The target is a DUF835 domain-containing protein from a Candidatus Bathyarchaeota archaeon, possibly a single domain of it. Its binding site combines a strand (I44 to Y47), neighbouring helices (F31, N32, A34, E35, M52 and S56) and loops (I38 to N40, D42, E48 and D49).

Target sequence: MSGATLLYGSRRRLIEAIKNLTPKLIITSDFNLAEASIQNDDLIHIYEDPLMLGWSLTIPQSISYIVIDLQGFTSLSRDLAVNTARRIVSIAKGLCIAGKTKLIILSPARARMDGFTAPALPVHSIDDEVINLEANSSATIHNPLKLKN

Starting binder: MSFEEFMERVNKEPPDELKEVIKNLEAGFKEIFDTYSDIKTIKSRAFELLNRRLTGLPPKKQIRVHRLIDKALQ

Predicted starting complex, target first:
Amino acid sequence: MSGATLLYGSRRRLIEAIKNLTPKLIITSDFNLAEASIQNDDLIHIYEDPLMLGWSLTIPQSISYIVIDLQGFTSLSRDLAVNTARRIVSIAKGLCIAGKTKLIILSPARARMDGFTAPALPVHSIDDEVINLEANSSATIHNPLKLKN
Amino acid sequence: MSFEEFMERVNKEPPDELKEVIKNLEAGFKEIFDTYSDIKTIKSRAFELLNRRLTGLPPKKQIRVHRLIDKALQ
């Protein structure tokens, strides 16, 4: 049973990474990301309050990917944002196991004091794959998720 | 902001293709405004209503309705 994939980077890099994944359910607070990445067979869930998100999640039949965009969690204090995001990811992992779907988590990047970047919301577990979309920008012209084959 | 003010903003020149969708949502918006007074809560409940009621529409049309409601709730 594979873990989730956490992607972090700019809005543009995140959109490029997910736009060709289909059919997907995209869960986001970012209308521009939704519009730029949605395909005809995809489904959307637009959220405003991340605290209410777990109560409204359902998984439709016939999707291959669940994409959760954590941008909207940054409106909360850091501790609350991380704890809430971890709870939502835990719920989503359970739904993905039941539906045999792949879970993809989108996080904004943040600069660390040592000059490296990290996910702004470090919600991944040890079993999760973590991908820095800024690290190999010239080498990652191709969709990095398709390379798992 | 009142329900009447919100609906006035929503109905200010919406695209023709969204008019029927908006009409079908009006009762749900009224119930939200009658139940809650905090604008952040109203917005969150409105988005949850949209997620439930717009299922089945093309996804880009759903996004356009969300944008319209978000703008009206500024």

The binder has 74 residues and meets the site with helices 3 and 4. All structures and binding changes described here come from computation, not from laboratory measurement. Each round mutates the current lead, which at first is the starting binder, and mutated positions always belong to the binder.

Round 1 combines E48Q and I63P. Binder E48, in helix 3, has no steady target contact, while I63, in helix 4, packs on target A34, E35 and I44. Against the current lead, predicted binding gives a large advantage to the lead. Q48 grazes target M52 and P63 keeps the same neighbours, but binder S44 loses target E48. Proline may distort helix 4, although neither mutation is tested alone.

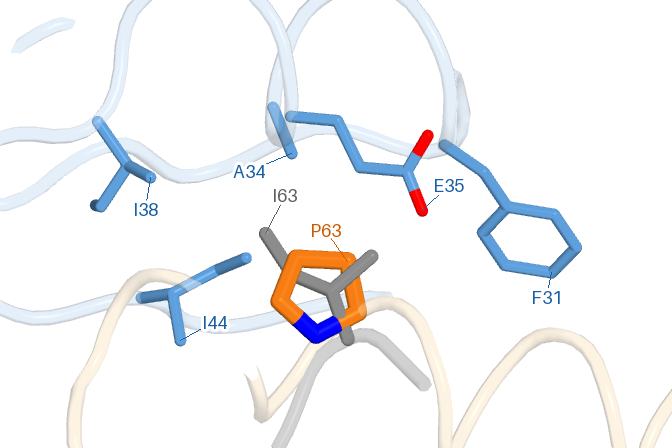
I63P with target F31, A34, E35, I38 and I44, showing the old side chain in gray, the new one in orange and target residues in blue. Dashes in these pictures mark polar contacts in a single prediction; the discussion ignores those that don't recur across predictions.

Round 2 examines S44Q and D70E. Binder S44 rests against target E48, and D70 against target F31. Predicted binding is greatly diminished by the pair. Q44 lies on target M52 instead, E70 stays on F31, and binder F47 loses target I46. Glutamine may be too long to let helix 3 sit closely, but D70E could also contribute.

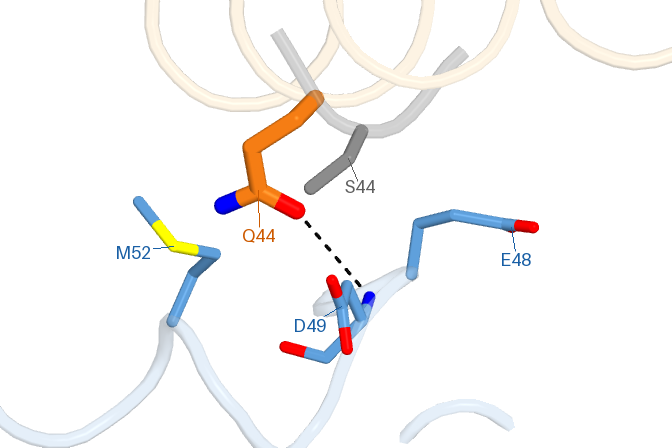
S44Q with target E48, D49 and M52.

Round 3 introduces I63L and R67F. Binder I63 covers target A34, E35 and I44, while R67 packs on target F31, hydrogen-bonds to N32 and forms a salt bridge with E35. The predicted outcome, compared with the current lead, is a loss. L63 keeps its partners and adds target I46, whereas F67 only brushes F31 and makes neither polar interaction. Either the altered branching at 63 or the ring at 67 could fit poorly.

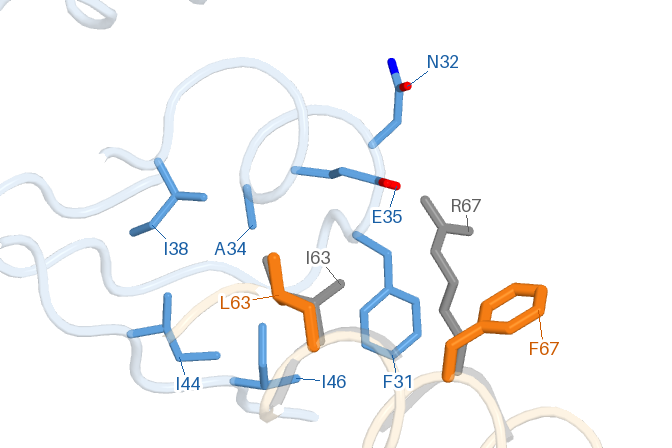
I63L and R67F with target F31, N32, A34, E35, I38, I44 and I46.

Round 4 makes the single mutation P59M, at a helix 4 residue that sits against target loop residues I38 and N40. Predicted affinity decreases sharply relative to the current lead. The variant cannot be placed on the target with confidence, so its contacts are unknown. Proline's compact, rigid ring may both shape this end of the helix and fit the loop in a way that flexible methionine cannot.

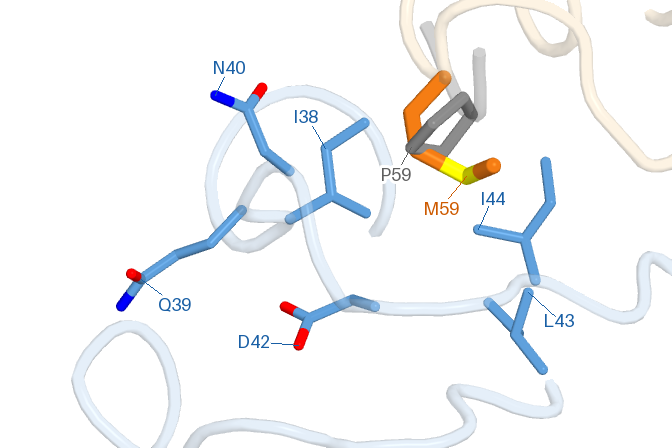
P59M with target I38, Q39, N40, D42, L43 and I44.

Round 5 pairs I63V with D70I, changing the binder residues that touch target A34, E35 and I44 and target F31, respectively. The pair leaves the modelled hold on the target much looser than the current lead's. V63 trades A34 for F31, and I70 remains on F31. Binder P59 gains target Q39, but binder S44, F47 and K60 lose target E48, F31 and I38, respectively. These scattered losses suggest that one or both mutations unsettle the seating of the two helices.

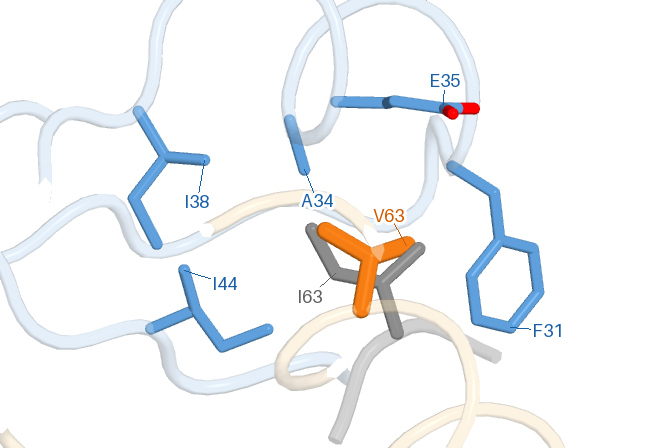
I63V with target F31, A34, E35, I38 and I44.

Round 6 combines F47K and N51I in helix 3. Binder F47 packs on target F31, I46 and E48, while N51 lies against target H45 and hydrogen-bonds to it and to the I46 backbone. The predicted comparison strongly favors the current lead. The pose shifts, with K47 skimming target H45 to E48 and I51 resting on target H45 and P60. Helix 3 gains contacts with target M52 and S56, but binder K43 and S44 leave target E48. A charge facing a hydrophobic patch and the loss of hydrogen bonds to the strand are both plausible causes.

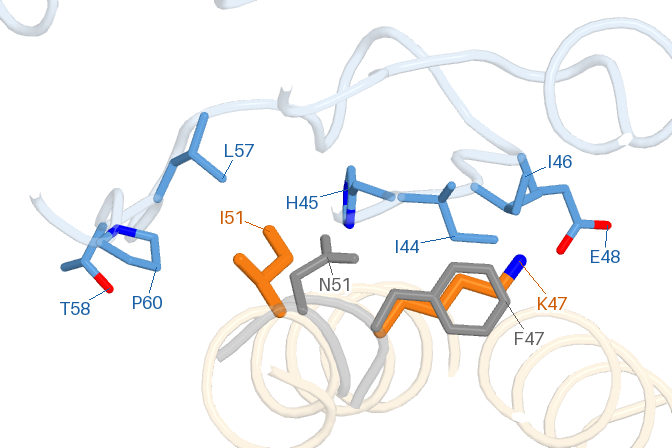
N51I and F47K, with the old binder laid onto the new pose, beside target I44, H45, I46, E48 and P60.

Round 7 examines H66W alone, where the binder's histidine lies against target F31 and I46. Modelled binding is greatly diminished. W66 touches the same residues, but binder S44, F47 and Q62 lose target E48, F31 and I44, respectively. The larger ring probably crowds the patch and displaces its neighbours.

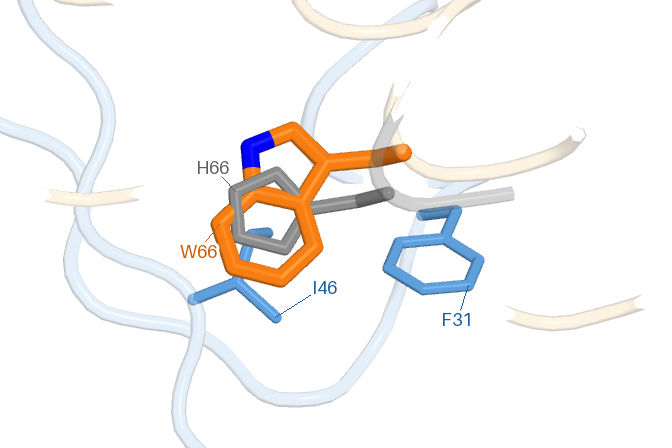
H66W with target F31 and I46.

Round 8 introduces F47I and D70N. Both original residues touch target F31, and binder F47 also meets target I46 and E48. The predicted outcome is essentially no change, and the current lead is retained. I47 keeps I46 and E48 but not F31, N70 stays on F31, and binder I63 gains target I38. Unless the effects cancel, an aliphatic side chain suffices at 47 and the charge at 70 is dispensable.

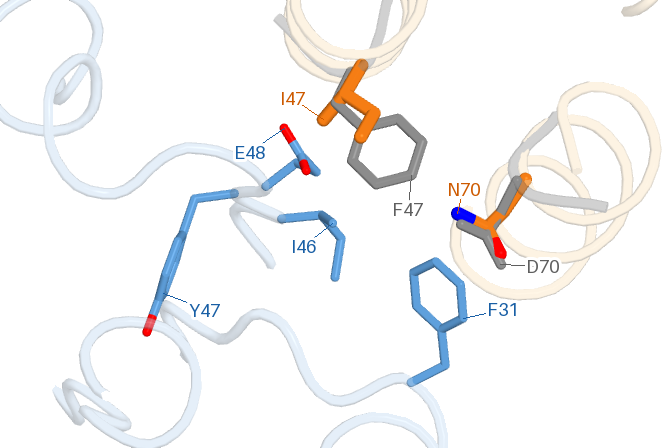
F47I and D70N with target F31, I46, Y47 and E48.

Round 9 makes R67Q, replacing the arginine that packs on target F31 and bonds to N32 and E35. Predicted affinity is roughly maintained, so the current lead stands. Q67 keeps only the F31 contact, and binder I63 gains target I38. The hydrogen bond and salt bridge appear to add little, perhaps because water competes for these groups.

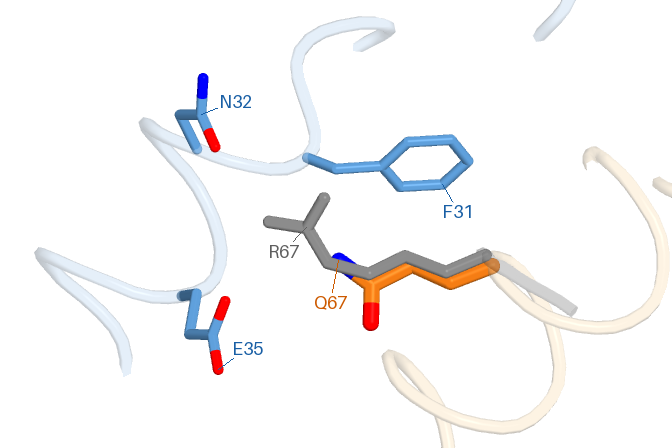
R67Q with target F31, N32 and E35.

Round 10 pairs R45W with R67G. Binder R45 barely reaches target M52, and R67 engages target F31, N32 and E35. The modelled hold on the target stays about as it was, and neither mutation is kept. W45 packs on M52, G67 hardly meets F31, and binder I63 exchanges target E35 for I38. This again suggests that the arginine at 67 is expendable, although tryptophan could be offsetting a loss.

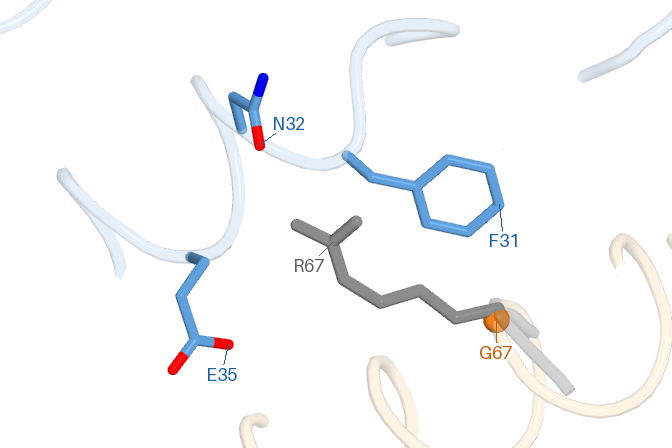
R67G with target F31, N32 and E35.

Round 11 combines N51T and H66F. Binder N51 hydrogen-bonds to target H45 and the I46 backbone, and H66 packs on target F31 and I46. In predicted binding, the advantage goes to the current lead. T51 makes neither bond and only grazes I46, F66 keeps both partners, and binder S44 loses target E48. Threonine is probably too short to bond to the strand, though the phenylalanine may share the cost.

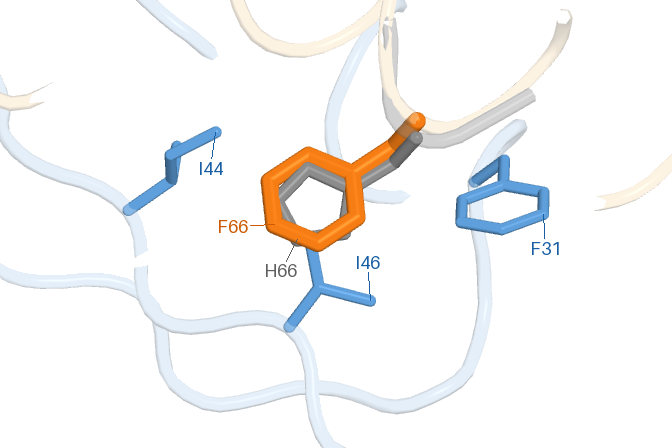
H66F with target F31, I44 and I46.

Round 12 examines S44A, at the helix 3 serine that rests on target E48. Predicted binding is enhanced, and the variant becomes the current lead. A44 keeps target E48 and adds M52. Alanine favors a helix and offers a small nonpolar surface to the methionine, without a hydroxyl to bury. Since Q44 also reaches M52, small size seems to matter more than that contact alone.

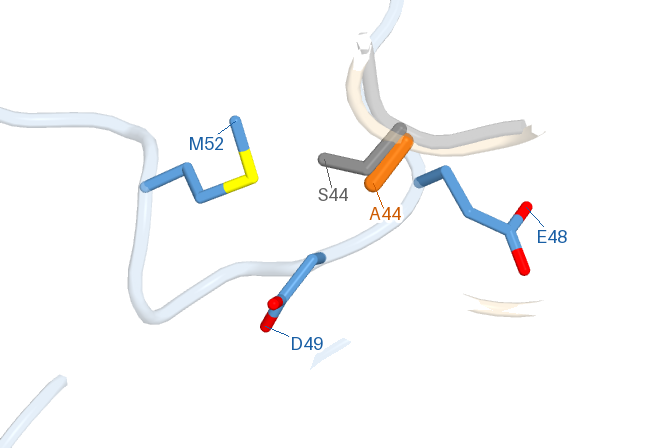
S44A with target E48, D49 and M52.

Round 13 introduces K12A in helix 1, where the lysine has no steady contact with the target. Compared with the current lead, the predicted outcome is about even, and the mutation is not kept. A12 makes no steady contact either, as expected for a position away from the interface.

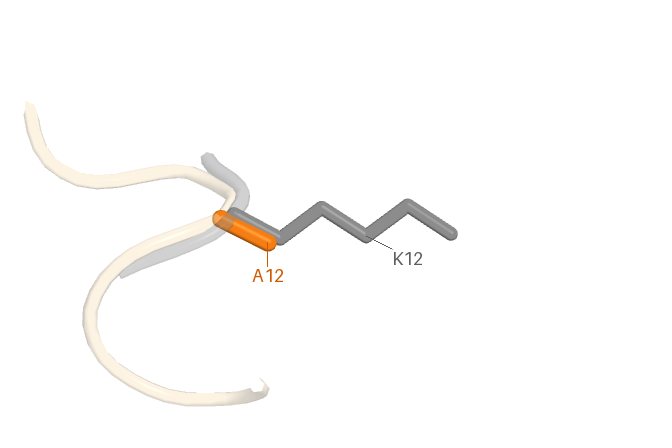
K12A, with no target residue close enough to be drawn.

Round 14 makes I63S and D70A. Binder I63 lies on target A34, E35 and I44, and D70 on target F31. Predicted affinity falls far below that of the current lead. No reliable pose emerges, so contacts cannot be assigned. A small polar serine would plausibly leave a hydrophobic surface uncovered, but the share due to D70A is unknown.

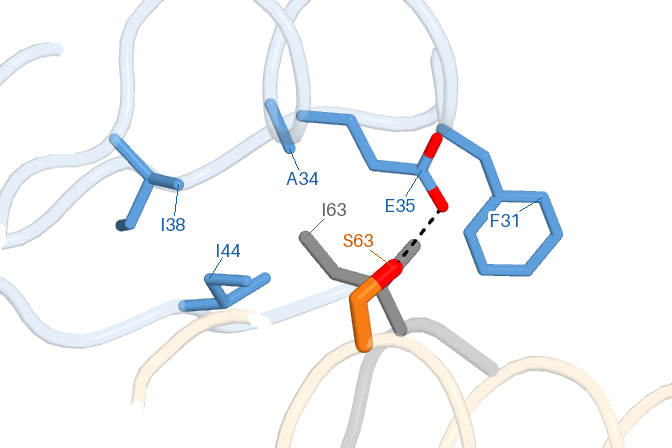
I63S with target F31, A34, E35, I38 and I44.

Round 15 pairs A44V with Q62D. Binder A44 touches target E48 and M52, and Q62 packs on target I44. The modelled hold on the target becomes much looser than the current lead's. The pose shifts, V44 barely meets target E48, and D62 has no steady contact. Binder R45 also loses its packing on target M52, and N51 its hydrogen bond to target H45. Branched valine may be too bulky at 44, and a short, charged aspartate is a poor match for isoleucine.

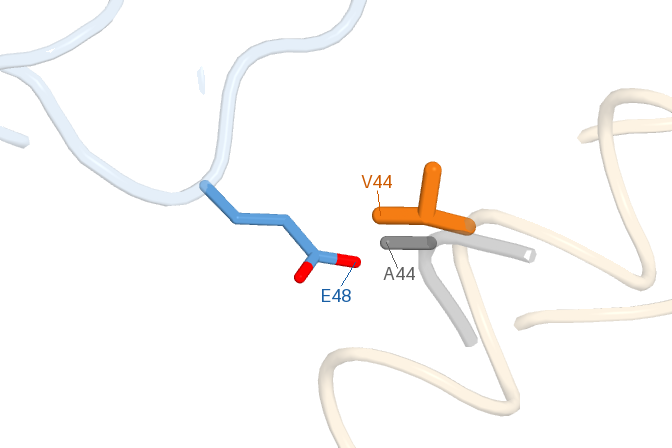
A44V, with the old binder laid onto the new pose, beside target E48.

Round 16 combines N11L in helix 1 with A27P in helix 2, neither position having a steady target contact. The predicted comparison favors the variant, which becomes the current lead. The new residues also stay clear of the target, but binder E48 now hydrogen-bonds to target H45 and S56. An indirect adjustment of the binder's fold is possible, though the contacts do not show how it arises or which mutation is responsible.

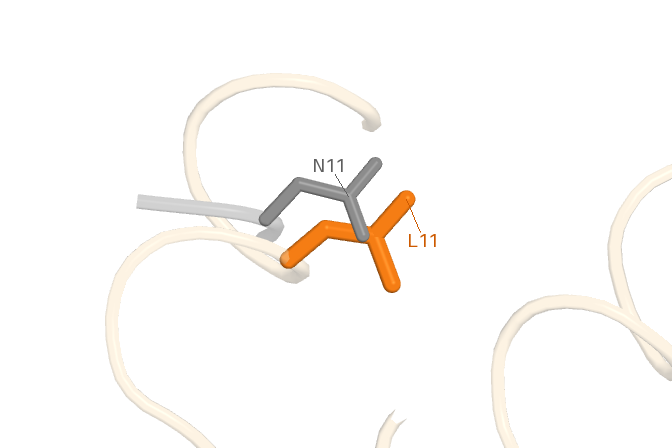
N11L, with no target residue close enough to be drawn.

Round 17 examines N51F alone, replacing the asparagine that bonds to target H45 and the I46 backbone. Predicted binding is greatly diminished relative to the current lead. F51 packs on target L25, I44 and H45, and binder A44 regains target M52, but both hydrogen bonds disappear. Added hydrophobic contact apparently cannot replace polar pairing with the strand, in keeping with the isoleucine and threonine variants.

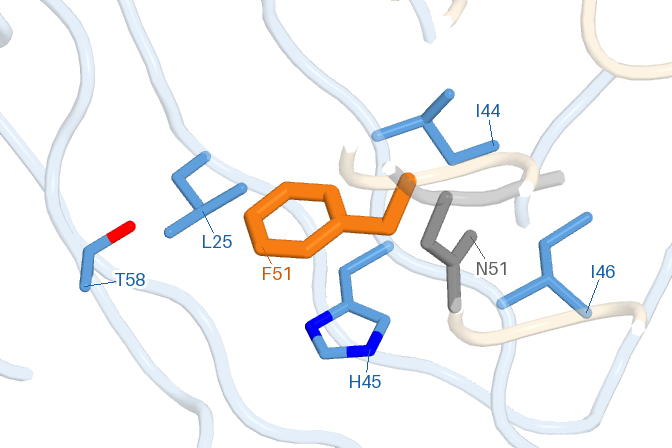
N51F with target L25, I44, H45, I46 and T58.

Round 18 introduces E48F, where the binder's glutamate hydrogen-bonds to target H45 and S56. The predicted outcome against the current lead is a loss. F48 packs on target M52 and S56 but cannot accept those hydrogen bonds, which suggests that they contribute in this lead.

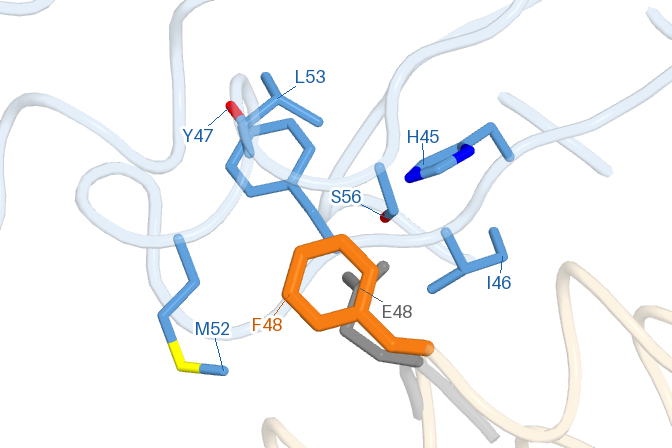
E48F with target H45, I46, Y47, M52, L53 and S56.

The best design overall is the round 16 variant, which carries N11L, A27P and S44A. Its interface is modelled with confidence, and it is predicted to bind better than the starting binder.

Final binder: MSFEEFMERVLKEPPDELKEVIKNLEPGFKEIFDTYSDIKTIKARAFELLNRRLTGLPPKKQIRVHRLIDKALQ

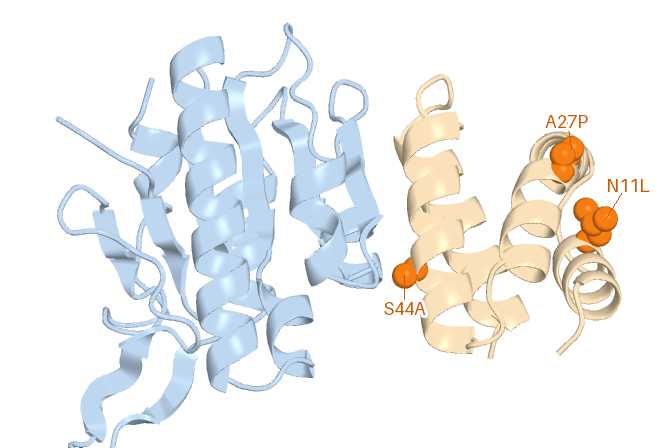
The final complex, with the target in pale blue, the binder in pale orange and the side chains that differ from the start as orange spheres.

On binder helix 3, the predictions favor asparagine at 51 to pair with target H45 and the I46 backbone, glutamate at 48 to bond with target H45 and S56, and a small alanine at 44 beside target E48. Binder position 47 appears to need a hydrophobic side chain against target I46, either phenylalanine or isoleucine. Binder K43 forms a salt bridge with target E48, but its importance is untested.

On helix 4, they favor proline at 59 against target I38 and N40, and a ring no larger than histidine at 66 against target F31 and I46. Isoleucine at 63 and glutamine at 62, both on target I44, also look worth keeping, although they are changed only alongside other positions. Binder position 67 tolerates glutamine, and 70 appears to tolerate asparagine. The predictions argue against extra bulk at 44 or 66, a flexible replacement for P59, a charge at 47, and trading the hydrogen bonds at 48 or 51 for hydrophobic packing.